# Side-chain replacements in a nanobody against a bacterial acylphosphatase

The target was a bacterial acylphosphatase, a small enzyme that hydrolyses acyl phosphates. The site addressed by the nanobody spanned a helix and the neighbouring strand.

Target sequence: MTIQNHRLHAFVSGKVQGVFYRASTEEQAKRIGLNGWVRNLTDGRVELVAVGDEDKLKQLLDWCYKGPENASVKDIHAVWDNTSEIYDDFKQRETC

Starting nanobody sequence: QVQLVESGGGLVQAGGSLRLSCAASGLTISDYLLGWFRQAPGKEREFVAAIGYLGTTFYADSVKGRFTISRDNSKNTQYLQMNSLKPEDTAVYYCAALKWGSVRNPGDYEYWGQGTQVTVSS

Structure prediction before any mutation:
């Protein structure tokens, strides 16, 4: 039997690259107590996966709509599911 | 049985204000992102505003600075305060609730109200 955690998978569009969005997301996720990853996509979006408690994931998503000071978020496509994947930190990943 | 019911629409002079309410039953709004859309005759339904789980707001450019979305989870109700109304704001206004997808995409919203008419006269 596998223990399931709640997962947020989100794609962020707008002026979100080159504005410290990934680093700020990493900082926020760690402060909230969530594990996962964030990366830039070659199409200009930011992609993230966060795993943890549902209330903490809601907090992260609300922050993502605002982003860091110089970001301008146009939209977020968010999907919620459950996962048995285990992350023990929150890290930036390479651009894909 | 999920139901979203808008109220507060009506006729108002240009420059006036209205406050729309959207009361939910059969769902707990704290579990949803919430939005408002509008549809004028002969036009497609367009995004107006959305509000996140913790109150972060997101607006269409055409209403920024004039409209304010809010939520009151204890009353299971969301609101749209509309100030400085213009004739081009005339439309049927719909509230909606989103679990998955994009707040700007009406096709992603799971639940919708029946709509309330807002008419702004010059």
């Amino acid at each position: 039997m596998t223990i399931q955690n709640h997962r947020l998978h989100a794609f962020v569009s707008g002026k979100v690259q080159g504005v410290f969005y990934r680093a700020s997301t990493e900082e926020q996720a760690k402060r909230i107590g969530l594990n996962g990853w964030v990366r830039n996509l070659t199409d200009g979006r930011v992609e993230l996966v966060a795993v943890g408690d549902e209330d903490k994931l809601k907090q992260l998503l609300d922050w993502c709509y605002k982003g860091p000071e110089n970001a301008s978020v146009k939209d977020i496509h968010a999907v919620w599911d459950n996962t048995s994947e285990i992350y023990d930190d929150f890290k930036q990943r390479e651009t894909c | 049985q999920v139901q979203l019911v808008e109220s507060g629409g009506g006729l108002v002079q240009a420059g006036g204000s209205l406050r729309l309410s959207c009361a939910a039953s059969g769902l707990t709004i704290s579990d949803y992102l919430l939005g408002w859309f509008r549809q004028a005759p002969g036009k497609e339904r367009e995004f107006v505003a959305a509000i996140g789980y913790l109150g972060t707001t997101f607006y269409a450019d055409s209403v920024k600075g004039r409209f304010t979305i809010s939520r009151d989870n204890s009353k299971n109700t969301q609101y749209l305060q509309m100030n400085s109304l213009k004739p081009e704001d005339t439309a049927v206004y719909y509230c909606a609730a989103l679990k998955w997808g994009s707040v700007r995409n009406p096709g992603d919203y799971e639940y919708w109200g029946q709509g309330t008419q807002v008419t702004v006269s010059s």

Residues are numbered sequentially along each chain, without an antibody numbering scheme. The target's helix presented K58, Q59, L61, D62, Y65 and K66, mainly to the binder's CDR2 loop, while its strand, V73 to W80, lay against CDR3. All structures were predicted, and every binding outcome was computed from them rather than measured. Each round was built on and compared with the running best, initially the starting nanobody.

## Round 1: G101->S

The replacement G101->S in CDR3 caused a large predicted loss of binding. The glycine backbone had hydrogen-bonded to the backbone of target A78, whereas the serine variant could not be placed reliably on the target. Such a close approach of main chains probably left no room for a side chain.

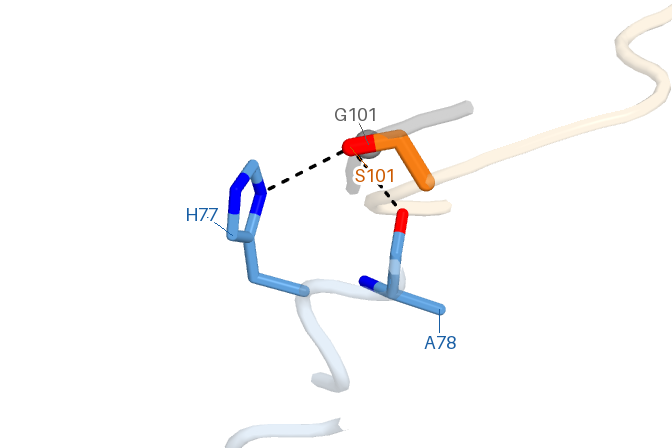
G101->S is shown near target H77 and A78, with the old side chain gray, the new one orange and target residues blue. The close-ups each come from a single predicted structure, whose polar contacts are dashed; the text goes by what most predictions agree on, which may be fewer bonds.

## Round 2: F58->Y

Predicted affinity decreased with F58->Y in CDR2. Phenylalanine had rested against target V73 and K74, and tyrosine instead hydrogen-bonded to their backbone. Accommodating a hydroxyl at the tip of the ring may have cost more in packing than it returned.

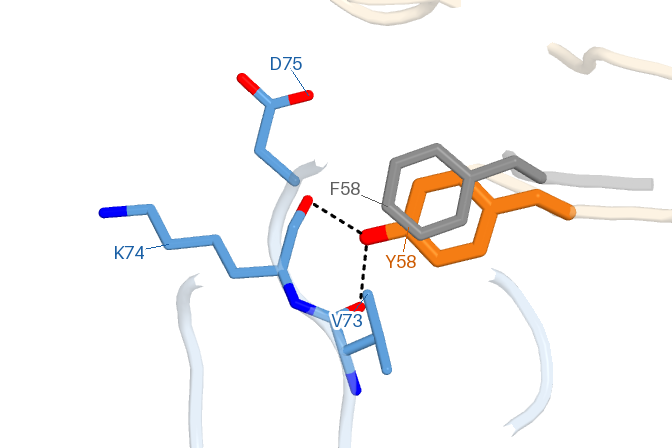
F58->Y is shown beside target V73, K74 and D75.

## Round 3: G52->Y and V103->L

Together, G52->Y and V103->L were predicted to impair binding severely. In CDR2, glycine had only grazed target D62, while tyrosine pressed against L61, D62 and Y65. In CDR3, leucine kept valine's contact with target Y65. Binder G55 and T56 lost hydrogen bonds to target D62, suggesting that the ring crowded the loop, although neither replacement was tested alone.

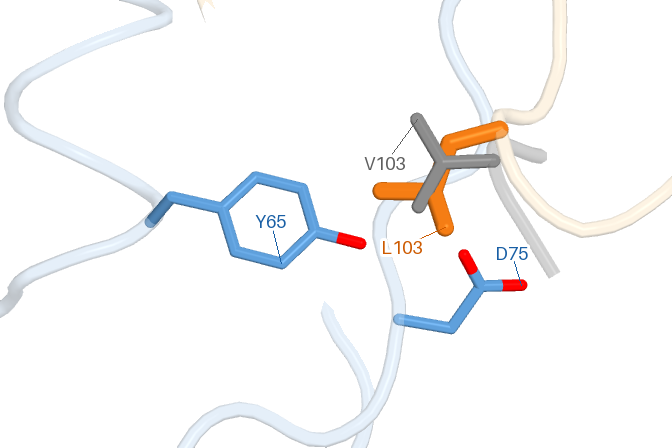
V103->L appears with target Y65 and D75.

## Round 4: F58->N

With F58->N, predicted affinity increased, and the variant became the running best. Asparagine exchanged the ring's packing on target V73 and K74 for a hydrogen bond to the K74 backbone. Nearby, target D75 lost its bond to binder S102 and gained one to the backbone of binder V103. A short amide probably reached the strand more comfortably than tyrosine had.

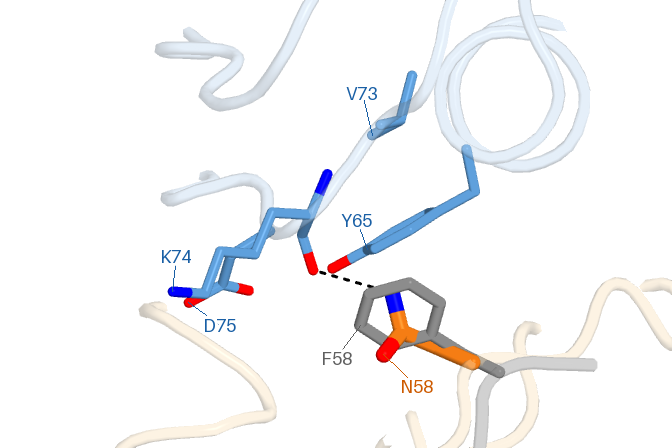
F58->N is shown among target Y65, V73, K74 and D75.

## Round 5: L54->F and W100->E

The pair L54->F and W100->E brought a large predicted gain and was carried forward. In CDR2, phenylalanine kept leucine's contacts with target Q59 and D62 and also reached K58, whose long aliphatic stem can support a ring. In CDR3, tryptophan had by then only skimmed target A78 to W80, whereas glutamate lay against V79 and hydrogen-bonded to the W80 backbone. Either replacement, or both, could have supplied the gain.

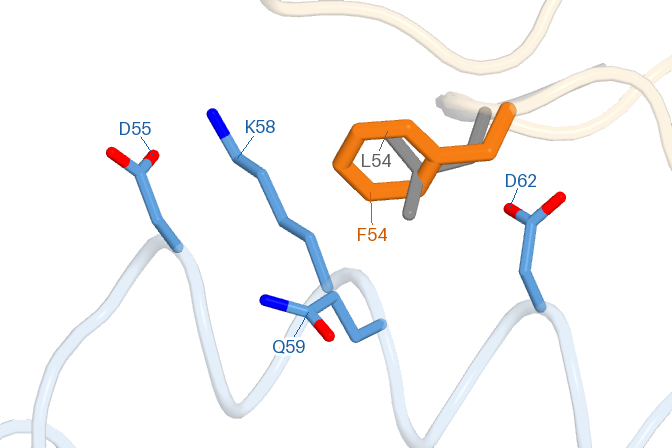
L54->F appears with target D55, K58, Q59 and D62.

## Round 6: L33->V and R104->K

Predicted binding was reduced by L33->V with R104->K. In CDR1, valine lost leucine's light touch on target L61 and Y65. In CDR3, lysine preserved arginine's bond to the target K74 backbone and its contact with D75, but no longer packed against K74. Binder N58 also lost its hydrogen bond, so these conservative replacements seemed to loosen the fit.

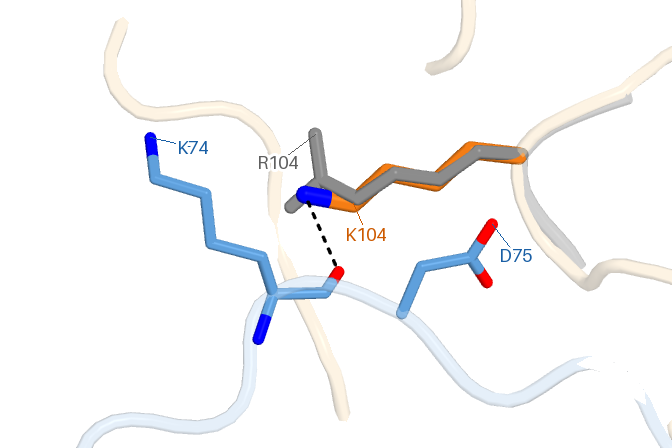
R104->K is shown beside target K74 and D75.

## Round 7: G52->R

Predicted affinity decreased sharply with G52->R. Arginine leaned on target D62 and Y65, where glycine had made little contact. Binder N58 gained contacts with target Y65, but binder T56 lost hydrogen bonds and packing with target D62. The long side chain apparently disturbed that network without contributing a hydrogen bond of its own.

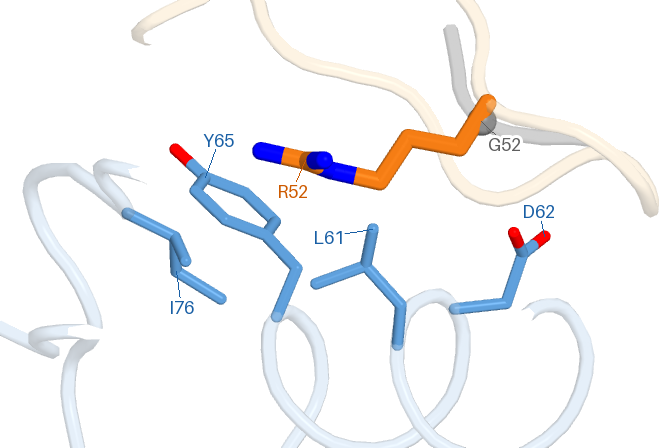
G52->R is shown among target L61, D62, Y65 and I76.

## Round 8: G52->L and S102->D

Combining G52->L with S102->D was predicted to diminish binding. Leucine added bulk against target L61, D62 and Y65. In CDR3, aspartate gave up serine's hydrogen bond to target H77 and brought a negative charge close to D75. Binder N58 and V103 also lost their bonds to the strand. Crowding and charge repulsion were both plausible causes.

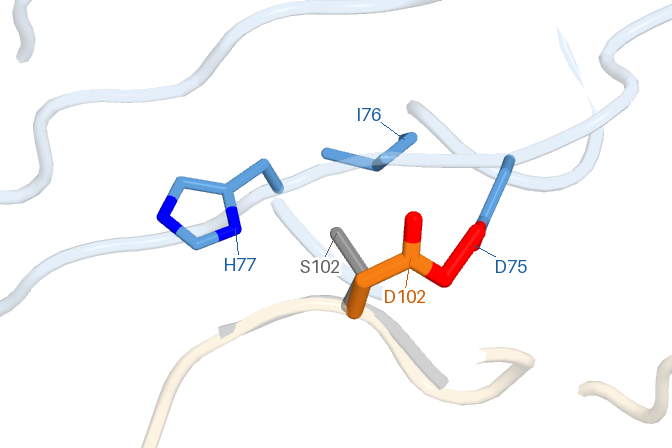
S102->D appears with target D75, I76 and H77.

## Round 9: G101->L and S102->N

A large predicted loss followed G101->L with S102->N. The original residues had hydrogen-bonded to target A78 and H77, respectively, but the variant had no dependable binding orientation. Given round 1, removing the glycine was probably enough to explain this.

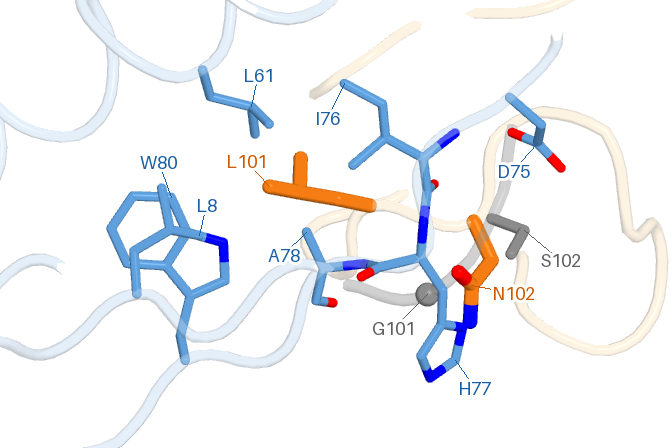
G101->L and S102->N are laid onto the earlier design's pose, near target D75, I76, H77, A78 and W80.

## Round 10: G52->T and S102->L

G52->T and S102->L were jointly predicted to improve binding, and both entered the running best. Unlike glycine, threonine packed against target D62 and Y65 and hydrogen-bonded to D62, perhaps compensating for the contacts that binder T56 lost there. Leucine traded serine's bond to target H77 for packing across D75, I76 and H77, and the backbone of binder R104 gained a bond to target D75. The contributions of the two replacements were not separated.

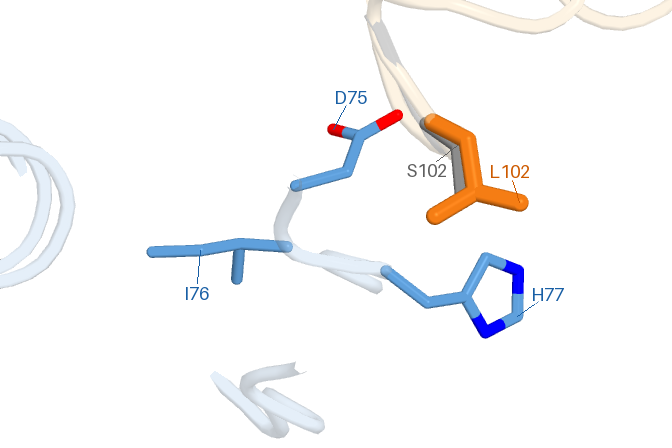
S102->L is shown beside target D75, I76 and H77.

## Round 11: S30->K and L102->P

With S30->K and L102->P, predicted binding was greatly reduced. In CDR1, serine had brushed target K58, and lysine found no lasting partner. Of leucine's contacts, proline kept only target H77, and binder G101 lost its bond to target A78. Proline restricts the backbone and lacks an amide hydrogen, so it may have disrupted the pairing of CDR3 with the strand.

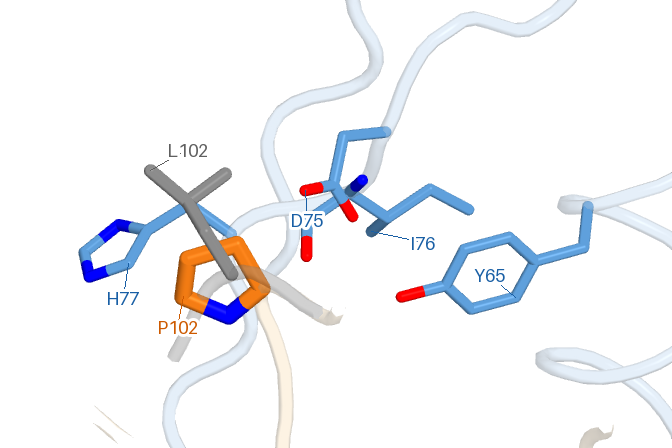
L102->P appears with target Y65, D75, I76 and H77.

## Round 12: K99->R

Predicted binding was essentially unchanged by K99->R in CDR3, so the running best kept lysine. Lysine had made only glancing contact with target W80, and arginine did little more with target E54 and W80. Exchanging positive side chains at this peripheral position seemed to matter little.

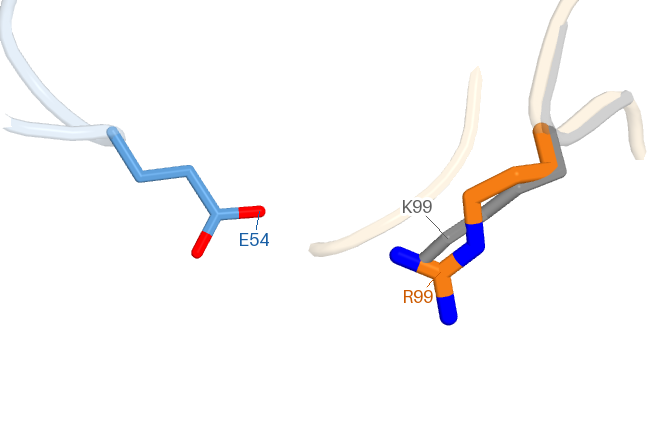
K99->R is shown near target E54.

## Round 13: G101->P

G101->P was predicted to impair binding severely. No credible complex emerged, so there were no new contacts to examine. Proline's ring and constrained backbone were probably incompatible with the close approach that glycine had made to target A78.

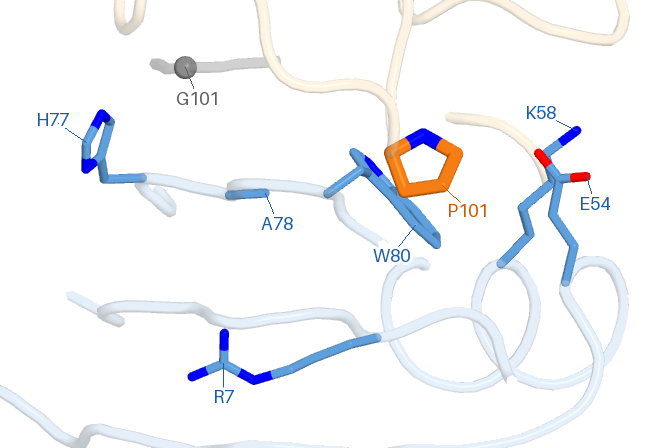
G101->P is laid onto the earlier design's pose, with target residues including H77, A78 and W80.

## Round 14: G55->I and G101->F

Predicted affinity decreased steeply with G55->I and G101->F. The glycines had made backbone hydrogen bonds to target D62 and A78, respectively, and the variant's placement was uncertain. Earlier rounds made the replacement of binder G101 a likely cause, leaving the effect of isoleucine unknown.

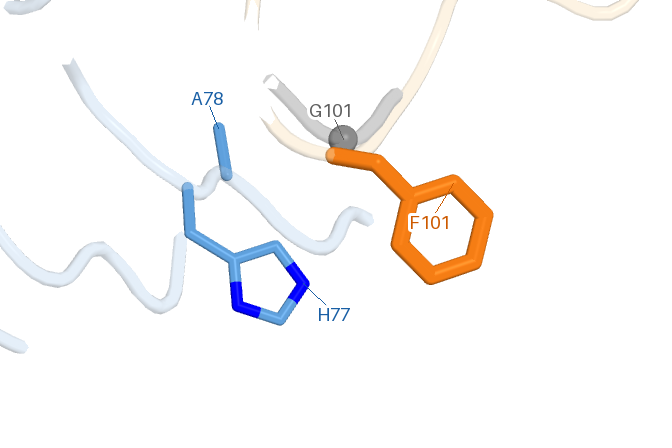
G101->F appears with target H77 and A78.

## Round 15: F54->E and L102->S

Pairing F54->E with L102->S gave a predicted loss. Glutamate held on to target D62 but lacked the ring's packing on K58 and Q59, and it formed no salt bridge with that lysine. Serine recovered its bond to target H77 at the expense of leucine's broader contact. Hydrophobic coverage appeared preferable at one or both positions.

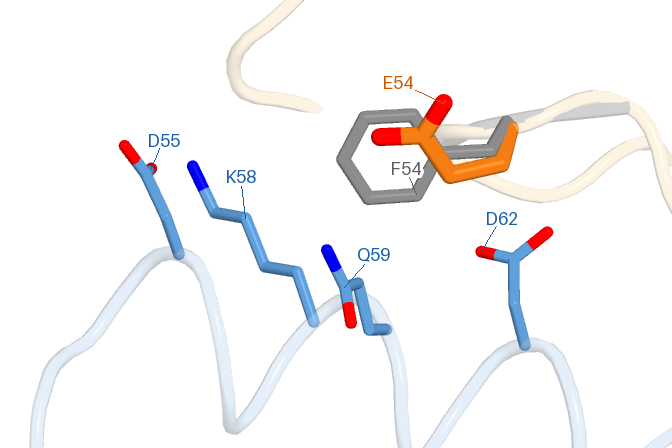
Binder F54->E is shown beside target D55, K58, Q59 and D62.

## Round 16: Y53->K

Y53->K in CDR2 produced a large predicted loss. Tyrosine had nestled against target K58 and W80 while its backbone bonded to D62, but the lysine variant settled into no reliable pose. The replacement removed an aromatic surface and would have put a positive charge near target K58, either of which could have been responsible.

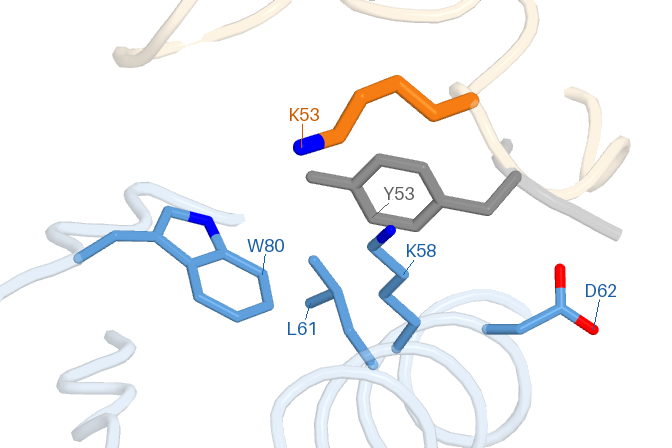
Y53->K is shown among target K58, L61, D62 and W80.

## Round 17: G101->R and R104->Y

G101->R with R104->Y was predicted to diminish binding greatly. Glycine had bonded to target A78, and the original arginine had gripped target K74 and D75. The variant could not be positioned with confidence, but replacing G101 alone had done the same, so little could be inferred about tyrosine.

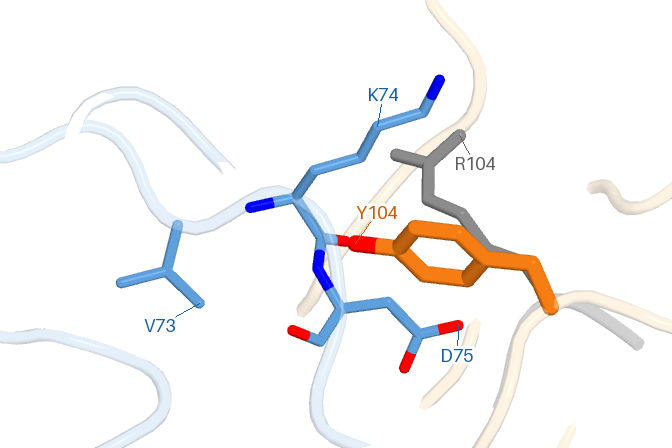
R104->Y is laid onto the earlier design's pose, beside target V73, K74 and D75.

## Round 18: F54->L and L102->I

After F54->L and L102->I, predicted binding was strongly reduced. The first replacement removed packing on target K58 and the second removed packing on target I76. The backbones of binder V103 and R104 also lost their bonds to target D75. Both positions remained hydrophobic, which suggested that size and shape mattered too.

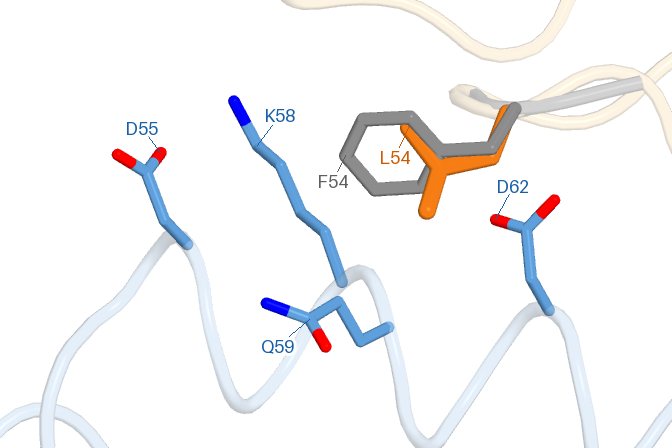
F54->L appears with target D55, K58, Q59 and D62.

## Round 19: G55->S and L102->I

Predicted affinity decreased with G55->S and L102->I. In CDR2, serine lost glycine's backbone bond to target D62 and scarcely touched that residue. Isoleucine again missed target I76, perhaps because it branches closer to the backbone than leucine does. Either change could have contributed.

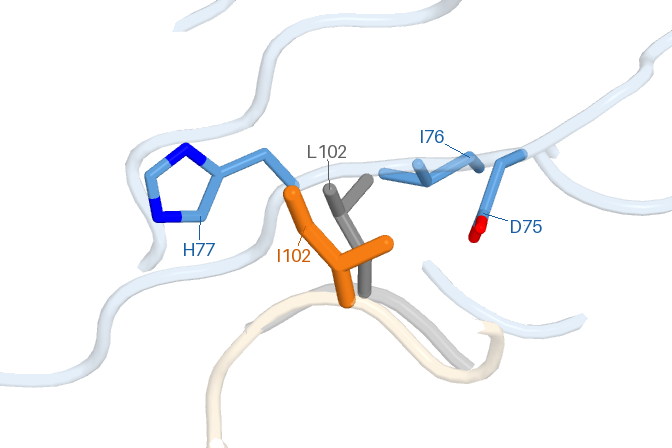
L102->I is shown beside target D75, I76 and H77.

## The design with G52->T, L54->F, F58->N, W100->E and S102->L

The best design overall came from round 10 and included the replacements from rounds 4 and 5. Its predicted binding was greatly improved over the start, and its interface was modelled with confidence.

Final nanobody sequence: QVQLVESGGGLVQAGGSLRLSCAASGLTISDYLLGWFRQAPGKEREFVAAITYFGTTNYADSVKGRFTISRDNSKNTQYLQMNSLKPEDTAVYYCAALKEGLVRNPGDYEYWGQGTQVTVSS

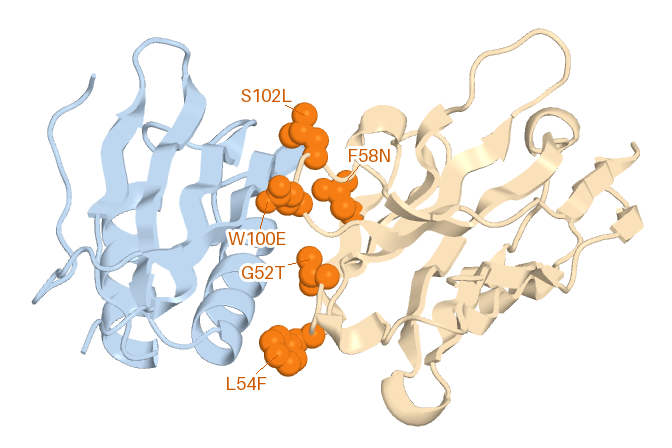
The whole final complex is shown with the target pale blue, the binder pale orange and the side chains that differ from the start as orange spheres.

## What the predictions favored for this target

Against the target helix, the predictions favored aromatic side chains at binder positions 53 and 54, covering target K58, Q59 and W80. They also favored a CDR2 backbone, including G55, that could hydrogen-bond to target D62. A small, polar threonine suited binder position 52, although it was only tested alongside another replacement.

Along the target strand, the clearest preference was for glycine at binder position 101, paired with target A78. A short amide at binder position 58 reached the backbone of target K74. The favored design also placed binder E100 against target V79 and W80, binder L102 across target D75 to H77, binder V103 on target Y65, and binder R104 on target K74 and D75, though none of these was tested in isolation.

The predictions argued most directly against any replacement of binder G101, lysine at 53, bulky residues at 52 and tyrosine at 58. Paired replacements further suggested avoiding leucine or glutamate at binder position 54, and proline, isoleucine or a negative charge at 102.